Variants of a minibinder against a bacterial Asn/Gln amidotransferase domain-containing protein

The target is a bacterial Asn/Gln amidotransferase domain-containing protein.

Target sequence: MSKQLSLEEVIFNDMKKALKGNEKIKLSTLRLIRAAFKNAEISKKDKLTEDEVIGIVANNLKKLEESLDIFTKGQRPELADKAKKEIKVVKKYLPVQLSEEEVEKIVKATIIKYGFKSLQDIGPAMKEIIPQLKGKADGKIVNKMVRDLLDNAKN

Starting minibinder, 92 residues: SRRERRLLRLRRKLVRARRKLRFVRAHRAQYADGLEKEQLEFLYNVVKRAIAAIDNGEDPDEVLSILSDILLNLVQEFVQKIALNVEEAEAQ

The predicted pose of the binder on its target:
């Protein structure tokens, strides 16, 4: 385990390669992600776990997708195109994203496995579901899906 | 009303965002490339429009409120990106 490169180290090495290769969009994207790592380490006052690093990268992807939406709605195609390129860079570092159907299967199986029955179970349900989906799905979509399923669970 | 208090808090956040963008525009534009300059002007104009909508009594409904939260996140990320550009330039 300690002999394999962490995601944080992979990103740093790729940032150095982007600098050497004059890859402006990749360099800018990775520098911003690394700044987010540093800020999180300061707030935590400790090193980040691999899961925390994945979560920060996934949050960066979500923000880029929001940028794309805003620039598209604002009819700014050059800004939208840059955001698309940045999204492609970031996706390289995340697990394959699960479809909504795949996420739903995991959520339903977990709810059944642990017997969660109502919205009172939302906290425990999320605690069991999030680790299975971290980096693979949007946490807000997962939370809404879990809430909807628990709200509809009568009995 | 609770809605009016929410709009006032949102307006204050937008005014702070406008101030940050104005500072970057006035003092850090040299560290922005062509697309970053376009992004700066876009974000600045959208923030100004959002403030004006609140001030004109337009109903910044749930959609505008959601968009403003996204906008504030974008402003923060943009400001951070320009700060990193400054660090890179000064590290020569």
């Amino acid at each position: 385990m300690s002999k394999q490169l962490s995601l944080e180290e992979v990103i740093f090495n790729d940032m150095k390669k982007a600098l050497k290769g004059n890859e402006k969009i990749k360099l800018s994207t990775l520098r911003l992600i690394r700044a987010a790592f540093k800020n999180a380490e300061i707030s935590k006052k400790d090193k980040l776990t691999e899961d925390e690093v994945i979560g920060i990268v996934a949050n960066n992807l979500k923000k880029l997708e929001e940028s794309l939406d805003i620039f598209t709605k604002g009819q700014r195609p050059e800004l939208a195109d840059k955001a698309k390129k940045e999204i492609k860079v970031v996706k390289k570092y995340l697990p394959v994203q699960l479809s909504e159907e795949e996420v739903e299967k995991i959520v339903k199986a977990t709810i059944i496995k642990y017997g969660f029955k109502s919205l009172q179970d939302i906290g425990p349900a999320m605690k069991e579901i999030i680790p299975q989906l971290k980096g693979k799905a949007d946490g807000k979509i997962v939370n809404k899906m879990v809430r909807d399923l628990l709200d509809n669970a009568k009995n | 009303s609770r809605r009016e208090r929410r709009l006032l808090r949102l307006r204050r956040k937008l005014v702070r965002a406008r101030r940050k963008l104005r500072f970057v525009r006035a003092h850090r534009a040299q560290y922005a490339d062509g697309l970053e300059k376009e992004q700066l002007e876009f974000l600045y104009n959208v923030v100004k429009r959002a403030i004006a909508a609140i001030d004109n009594g337009e109903d910044p409904d749930e959609v505008l409120s959601i968009l403003s939260d996204i906008l504030l996140n974008l402003v923060q990320e943009f400001v951070q990106k320009i700060a990193l550009n400054v660090e890179e330039a000064e590290a020569q």

All structures described here, and all gains, losses and neutral effects, are computed rather than measured.

The first variant applies E36T to the starting design. Basically, the edit pushes predicted binding far downward. Binder E36, in helix 2, only grazes target K82, yet with threonine there the binder cannot be placed reliably on the target. So light a contact does not explain the loss. Threonine removes a negative charge near the lysine and, being β-branched, suits a helix less well, and either change could contribute.

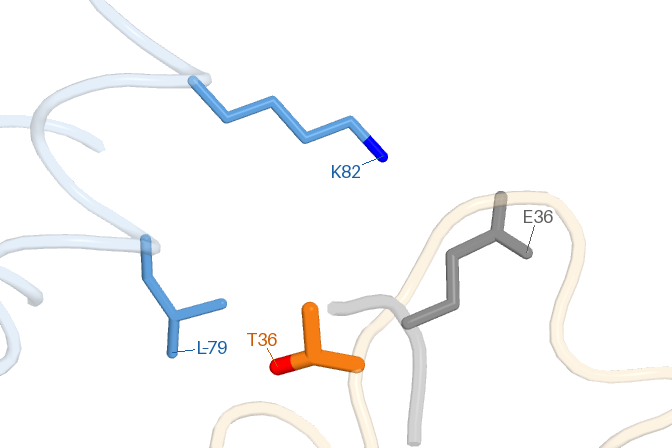
E36T laid onto the starting pose near target L79 and K82, with the old side chain in gray, the new one in orange and target residues in blue. The close-ups each come from a single predicted structure, whose polar contacts are dashed; the discussion ignores those that don't recur across predictions.

The next variant is E36D+E77S. Here the pair sharply lowers modelled binding. Binder E77, in helix 4, lies against target K63 and forms a salt bridge with it, which a short, neutral serine cannot do. The variant has no well-defined binding mode, and this comparison cannot apportion the damage between the two edits.

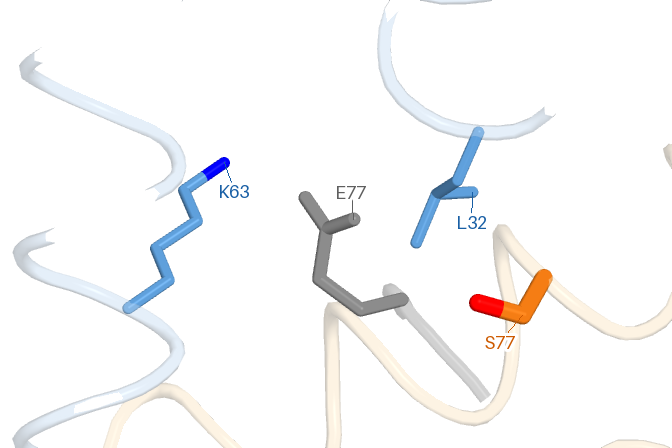
E77S laid onto the starting pose, with target L32 and K63.

E36D is then taken alone. Its predicted consequence is greatly weakened binding. The complex is again uncertain, so this edit suffices for a large loss and the effect of E77S remains unknown. Aspartate keeps the charge of glutamate, which means that charge alone is not enough at binder position 36. Aspartate and threonine are both shorter than glutamate and poorer helix formers, suggesting that reach or the stability of helix 2 matters.

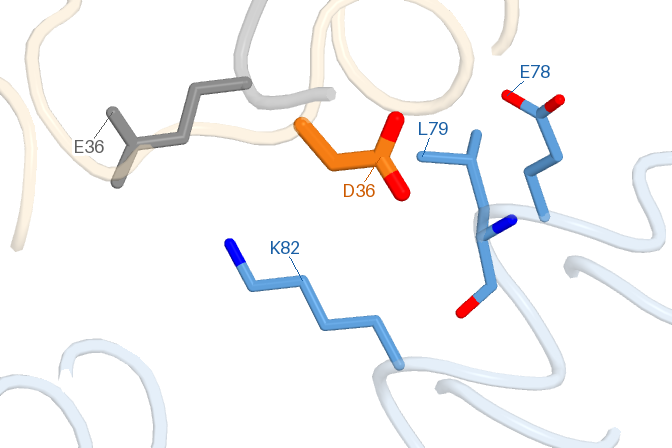
E36D laid onto the starting pose, with target E78, L79 and K82.

I70A shortens a side chain in binder helix 4. In essence, it drives computed binding strongly upward. The binder's isoleucine rests against target E66 and the target's own I70, whereas alanine touches only E66. One turn along, binder L74 gains contact with target F71, while binder L84 loses contact with target A35. A plausible reading is that the bulky isoleucine crowds the interface, and that a small residue with high helix propensity lets L74 settle onto the hydrophobic surface. This variant becomes the current lead, and I70A is carried forward.

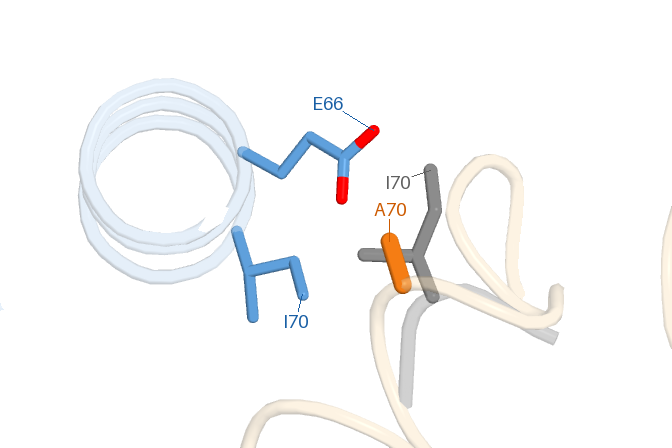
Binder edit I70A, with target E66 and I70.

L84T is made on the current lead. Here the edit lowers predicted binding by a wide margin. Binder L84, farther along helix 4, sits against target R31 and L32, and with threonine no dependable arrangement of the two chains emerges. Leucine can cover both another leucine and the aliphatic stem of an arginine, a task for which threonine is probably too short and polar.

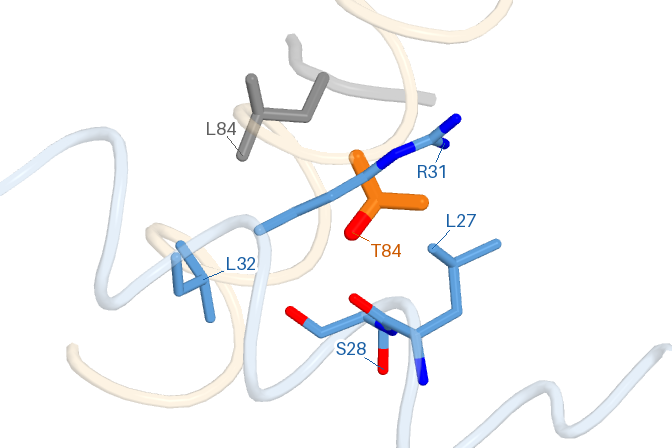
L84T laid onto the current lead's pose, with target L27, S28, R31 and L32.

Q80F puts an aromatic ring on the same helix. The computed consequence is much weaker binding. Binder Q80 contacts target L32, but the phenylalanine variant finds no convincing position on the target. Although a hydrophobic ring might seem a natural partner for leucine, it may be too broad and rigid for a space that accepts a flexible glutamine.

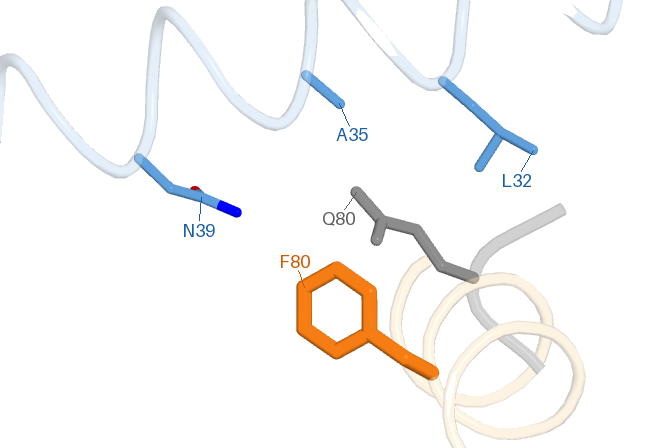
Q80F laid onto the current lead's pose, with target L32, A35 and N39.

F42A removes an aromatic ring from binder helix 2. Basically, it sends expected binding steeply downward. In the current lead, F42 nestles among target I70, F71, G74, R76 and L79, where the glycine's lack of a side chain presumably leaves room for the ring. The alanine variant has no clear docking position. Its methyl group is unlikely to fill that hollow, which points to F42 as a hydrophobic anchor.

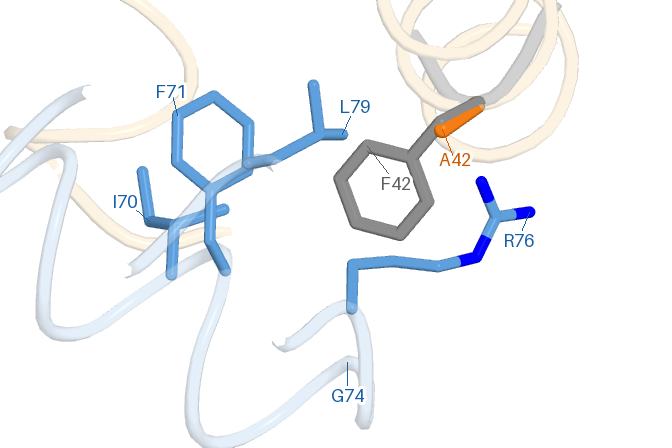
F42A laid onto the current lead's pose, with target I70, F71, G74, R76 and L79.

The following variant is K48G+S65G. Here the two edits greatly lower predicted binding. Neither binder K48, in helix 2, nor binder S65, in a loop, touches the target consistently, so the contacts do not explain why the complex becomes ill-defined. Glycine increases backbone freedom and may loosen the binder's fold, although the pair does not reveal which position is responsible.

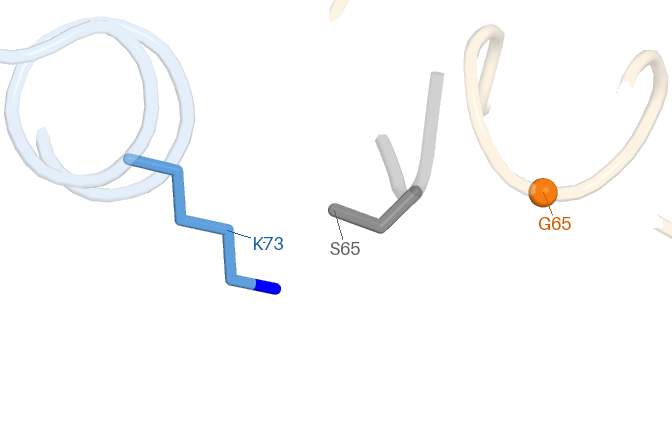
S65G laid onto the current lead's pose, with target K73.

L35R+L74T replaces a leucine on each of binder helices 2 and 4. The modelled consequence is severely weakened binding. Beforehand, L35 lies against target E78, L79 and K82, and L74 against target S67, I70 and F71. Afterward the binder sits differently: R35 meets target L32, K63 and L64 and forms a salt bridge with E86, while T74 touches target I70 and hydrogen-bonds to K73. The new polar contacts apparently fail to replace the hydrophobic packing, though neither edit can be blamed individually.

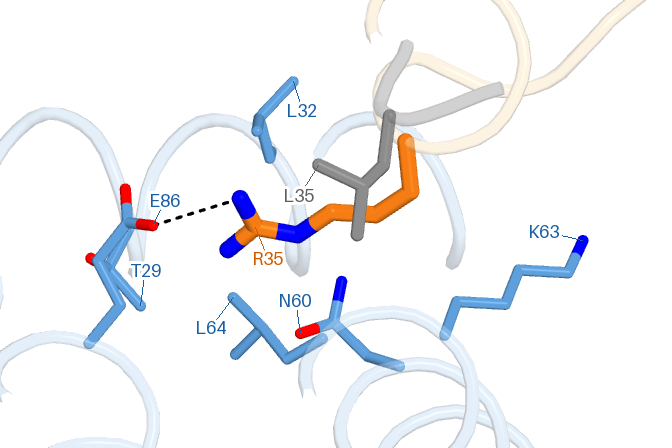
L35R, with the old binder laid onto the new pose, beside target T29, L32, N60, K63, L64 and E86.

D33G alters a binder loop. In short, it pushes predicted binding far downward. D33 forms a salt bridge with target K24 in the current lead, and the placement of the glycine variant is unresolved. Loss of that charge pair, a more mobile loop just ahead of helix 2, or both could account for the result.

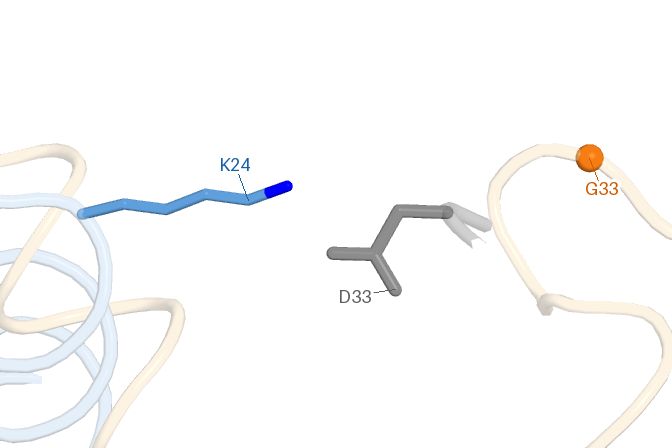
D33G laid onto the current lead's pose, with target K24.

Q39R+Q80R exchanges two binder glutamines for arginines. Here the combination sharply lowers computed binding. R39 keeps the contacts with target F71 and L79 and adds a salt bridge to target E86, and R80 still touches target L32. Binder L35, however, loses contact with target L79. These modest changes hardly explain so large a drop. Extra positive charge may be unwelcome at a site rich in lysine and arginine, but the two edits are not separated.

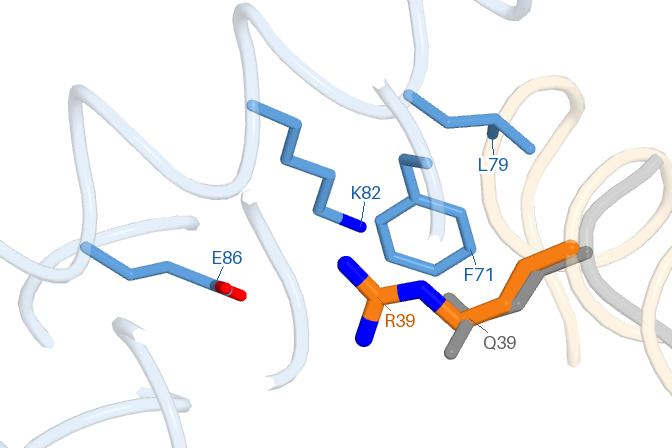
Q39R, with target F71, L79, K82 and E86.

S65Q lengthens a loop side chain. The expected consequence is greatly weakened binding. Binder S65 has no persistent partner on the target, and the glutamine variant cannot be positioned with confidence, so the contacts offer no explanation. The loop may have little room for a larger residue at this point.

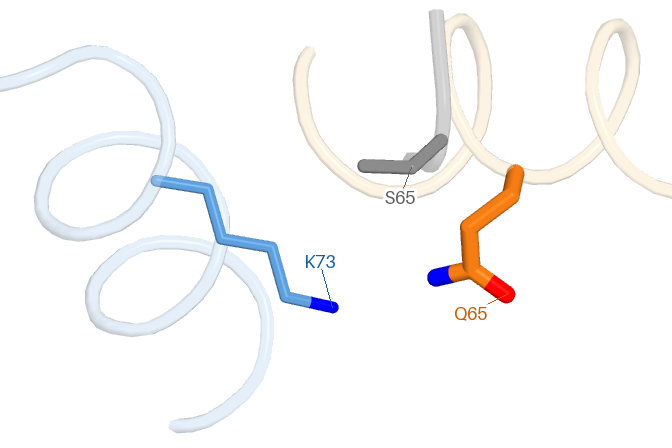
S65Q laid onto the current lead's pose, with target K73.

The next variant is S65G+E77T. Basically, the pair pushes predicted binding upward. The backbone of binder G65 now hydrogen-bonds to target K73, and binder E38 gains contact with target L79. Binder T77 gives up the packing and salt bridge with target K63 and only brushes target L32, so that bridge is dispensable in this setting. Glycine may let the loop turn its backbone toward the lysine, which would also fit the poor result with glutamine, but neither edit is tested alone. The variant becomes the current lead, carrying I70A+S65G+E77T.

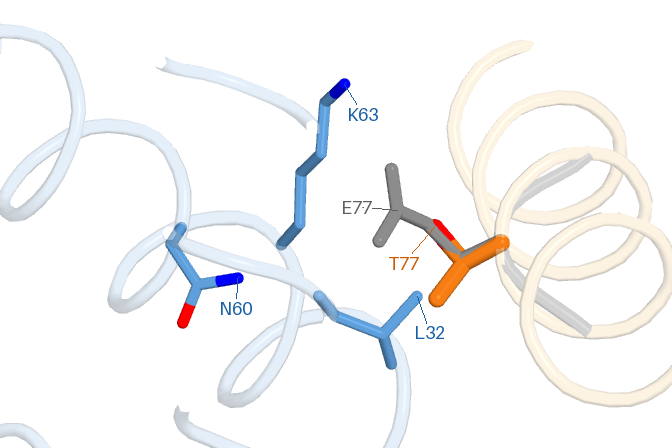
E77T, with target L32, N60 and K63.

L8R+L67D is added to this design. Here the edits keep modelled binding about steady. Binder position 8, in helix 1, makes no lasting target contact as either leucine or arginine. Binder loop residue L67 also has none in the current lead, while D67 brings a negative charge close to target E66. The hydrogen bond from binder G65 to target K73 disappears, as does the packing of binder I66 against target I70 and K73. Neither edit is kept.

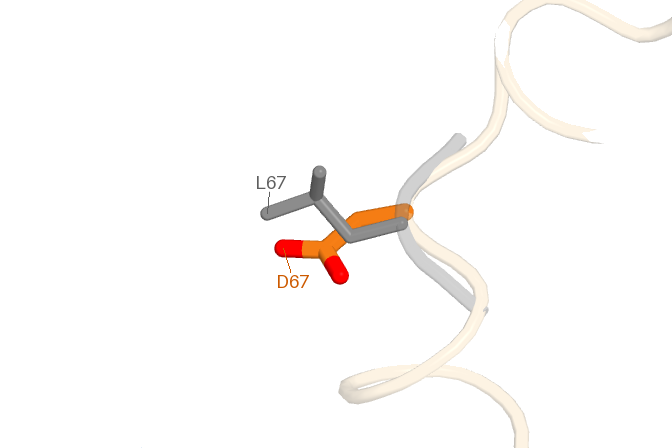
L67D, with no target residue near enough to be drawn.

L8R is next combined with a helix 2 edit, as L8R+K48G. The predicted consequence is much weaker binding. Neither original residue engages the target steadily, yet the variant lacks a settled binding mode. Both variants containing K48G thus fare badly, consistent with glycine destabilizing the helix that presents binder L35, Q39 and F42.

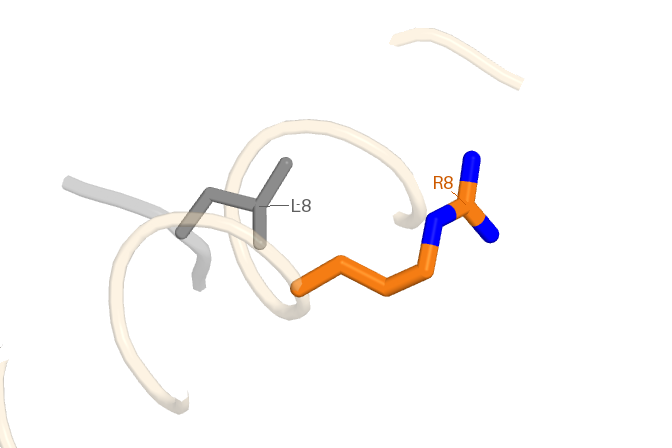
L8R laid onto the current lead's pose, with no target residue near enough to be drawn.

L67D is then made alone. Basically, it moves computed binding neither up nor down to any clear degree. Binder D67 again approaches the like-charged target E66, and the same G65 and I66 contacts vanish, which ties those changes to this edit. Their loss at no evident cost cautions against crediting the earlier gain to the G65 hydrogen bond alone. The current lead stands.

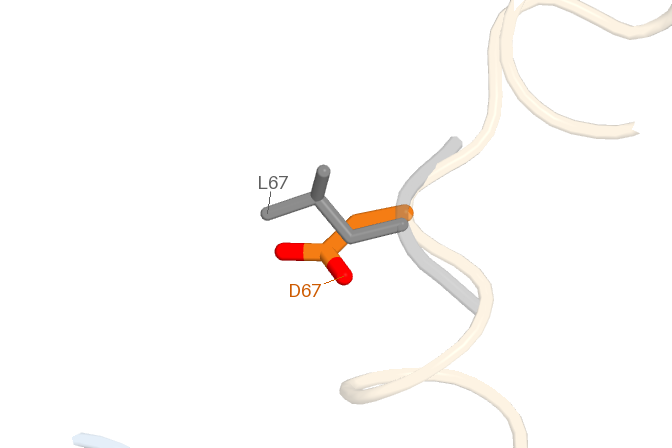
L67D as a single edit, with no target residue close enough to show.

L8R is likewise made alone. Here the edit holds predicted binding roughly level. Binder R8 has no regular contact with the target, and a new hydrogen bond from binder N85 to target R31 brings no clear benefit. The edit is not retained, but its neutrality makes K48G the likely cause of the loss in L8R+K48G.

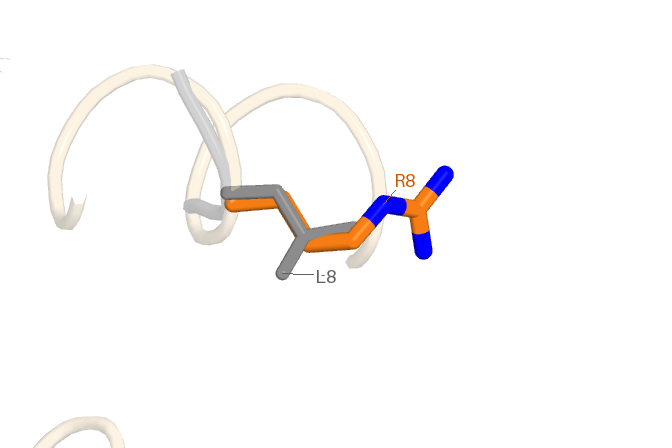
L8R as a single edit, with no target residue close enough to show.

The best design overall is S65G+I70A+E77T, which has a confidently modelled interface and is predicted to bind far better than the starting design.

Final sequence: SRRERRLLRLRRKLVRARRKLRFVRAHRAQYADGLEKEQLEFLYNVVKRAIAAIDNGEDPDEVLGILSDALLNLVQTFVQKIALNVEEAEAQ

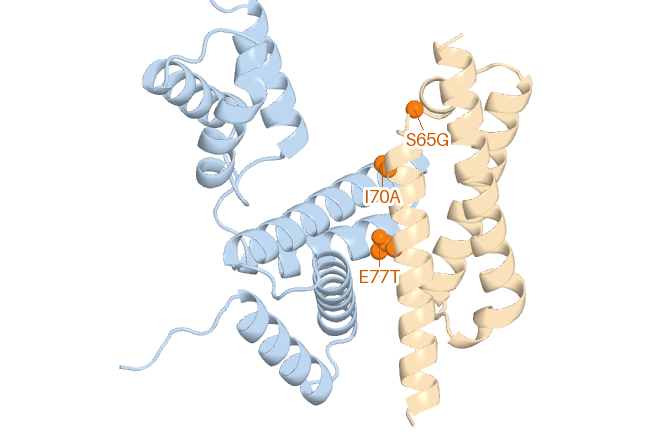
The whole final complex, with the target in pale blue, the binder in pale orange and the side chains that differ from the start as orange spheres.

The predictions favor a binder that covers the target's hydrophobic patch at I70, F71 and L79, using an aromatic ring at binder position 42, leucines at 35 and 74, and a neutral glutamine at 39. Beside this patch, binder position 70 does better with a small alanine than with isoleucine. A second patch, around target R31 and L32, is met by binder Q80, K81 and L84, with leucine clearly preferred to threonine at 84. Acidic residues at binder positions 33 and 88 pair with target K24 and R31, respectively. Glycine at binder position 65 and threonine at 77 are favored as a pair, while positions 8 and 67 tolerate the charged residues tried.

The predictions argue against trimming binder F42, making the interface leucines polar, removing D33, placing phenylalanine at 80 or glutamine at 65, and installing arginines at 39 and 80 together. They also favor keeping binder E36 and K48, which have little or no contact with the target but may support the helix that presents much of the binding surface.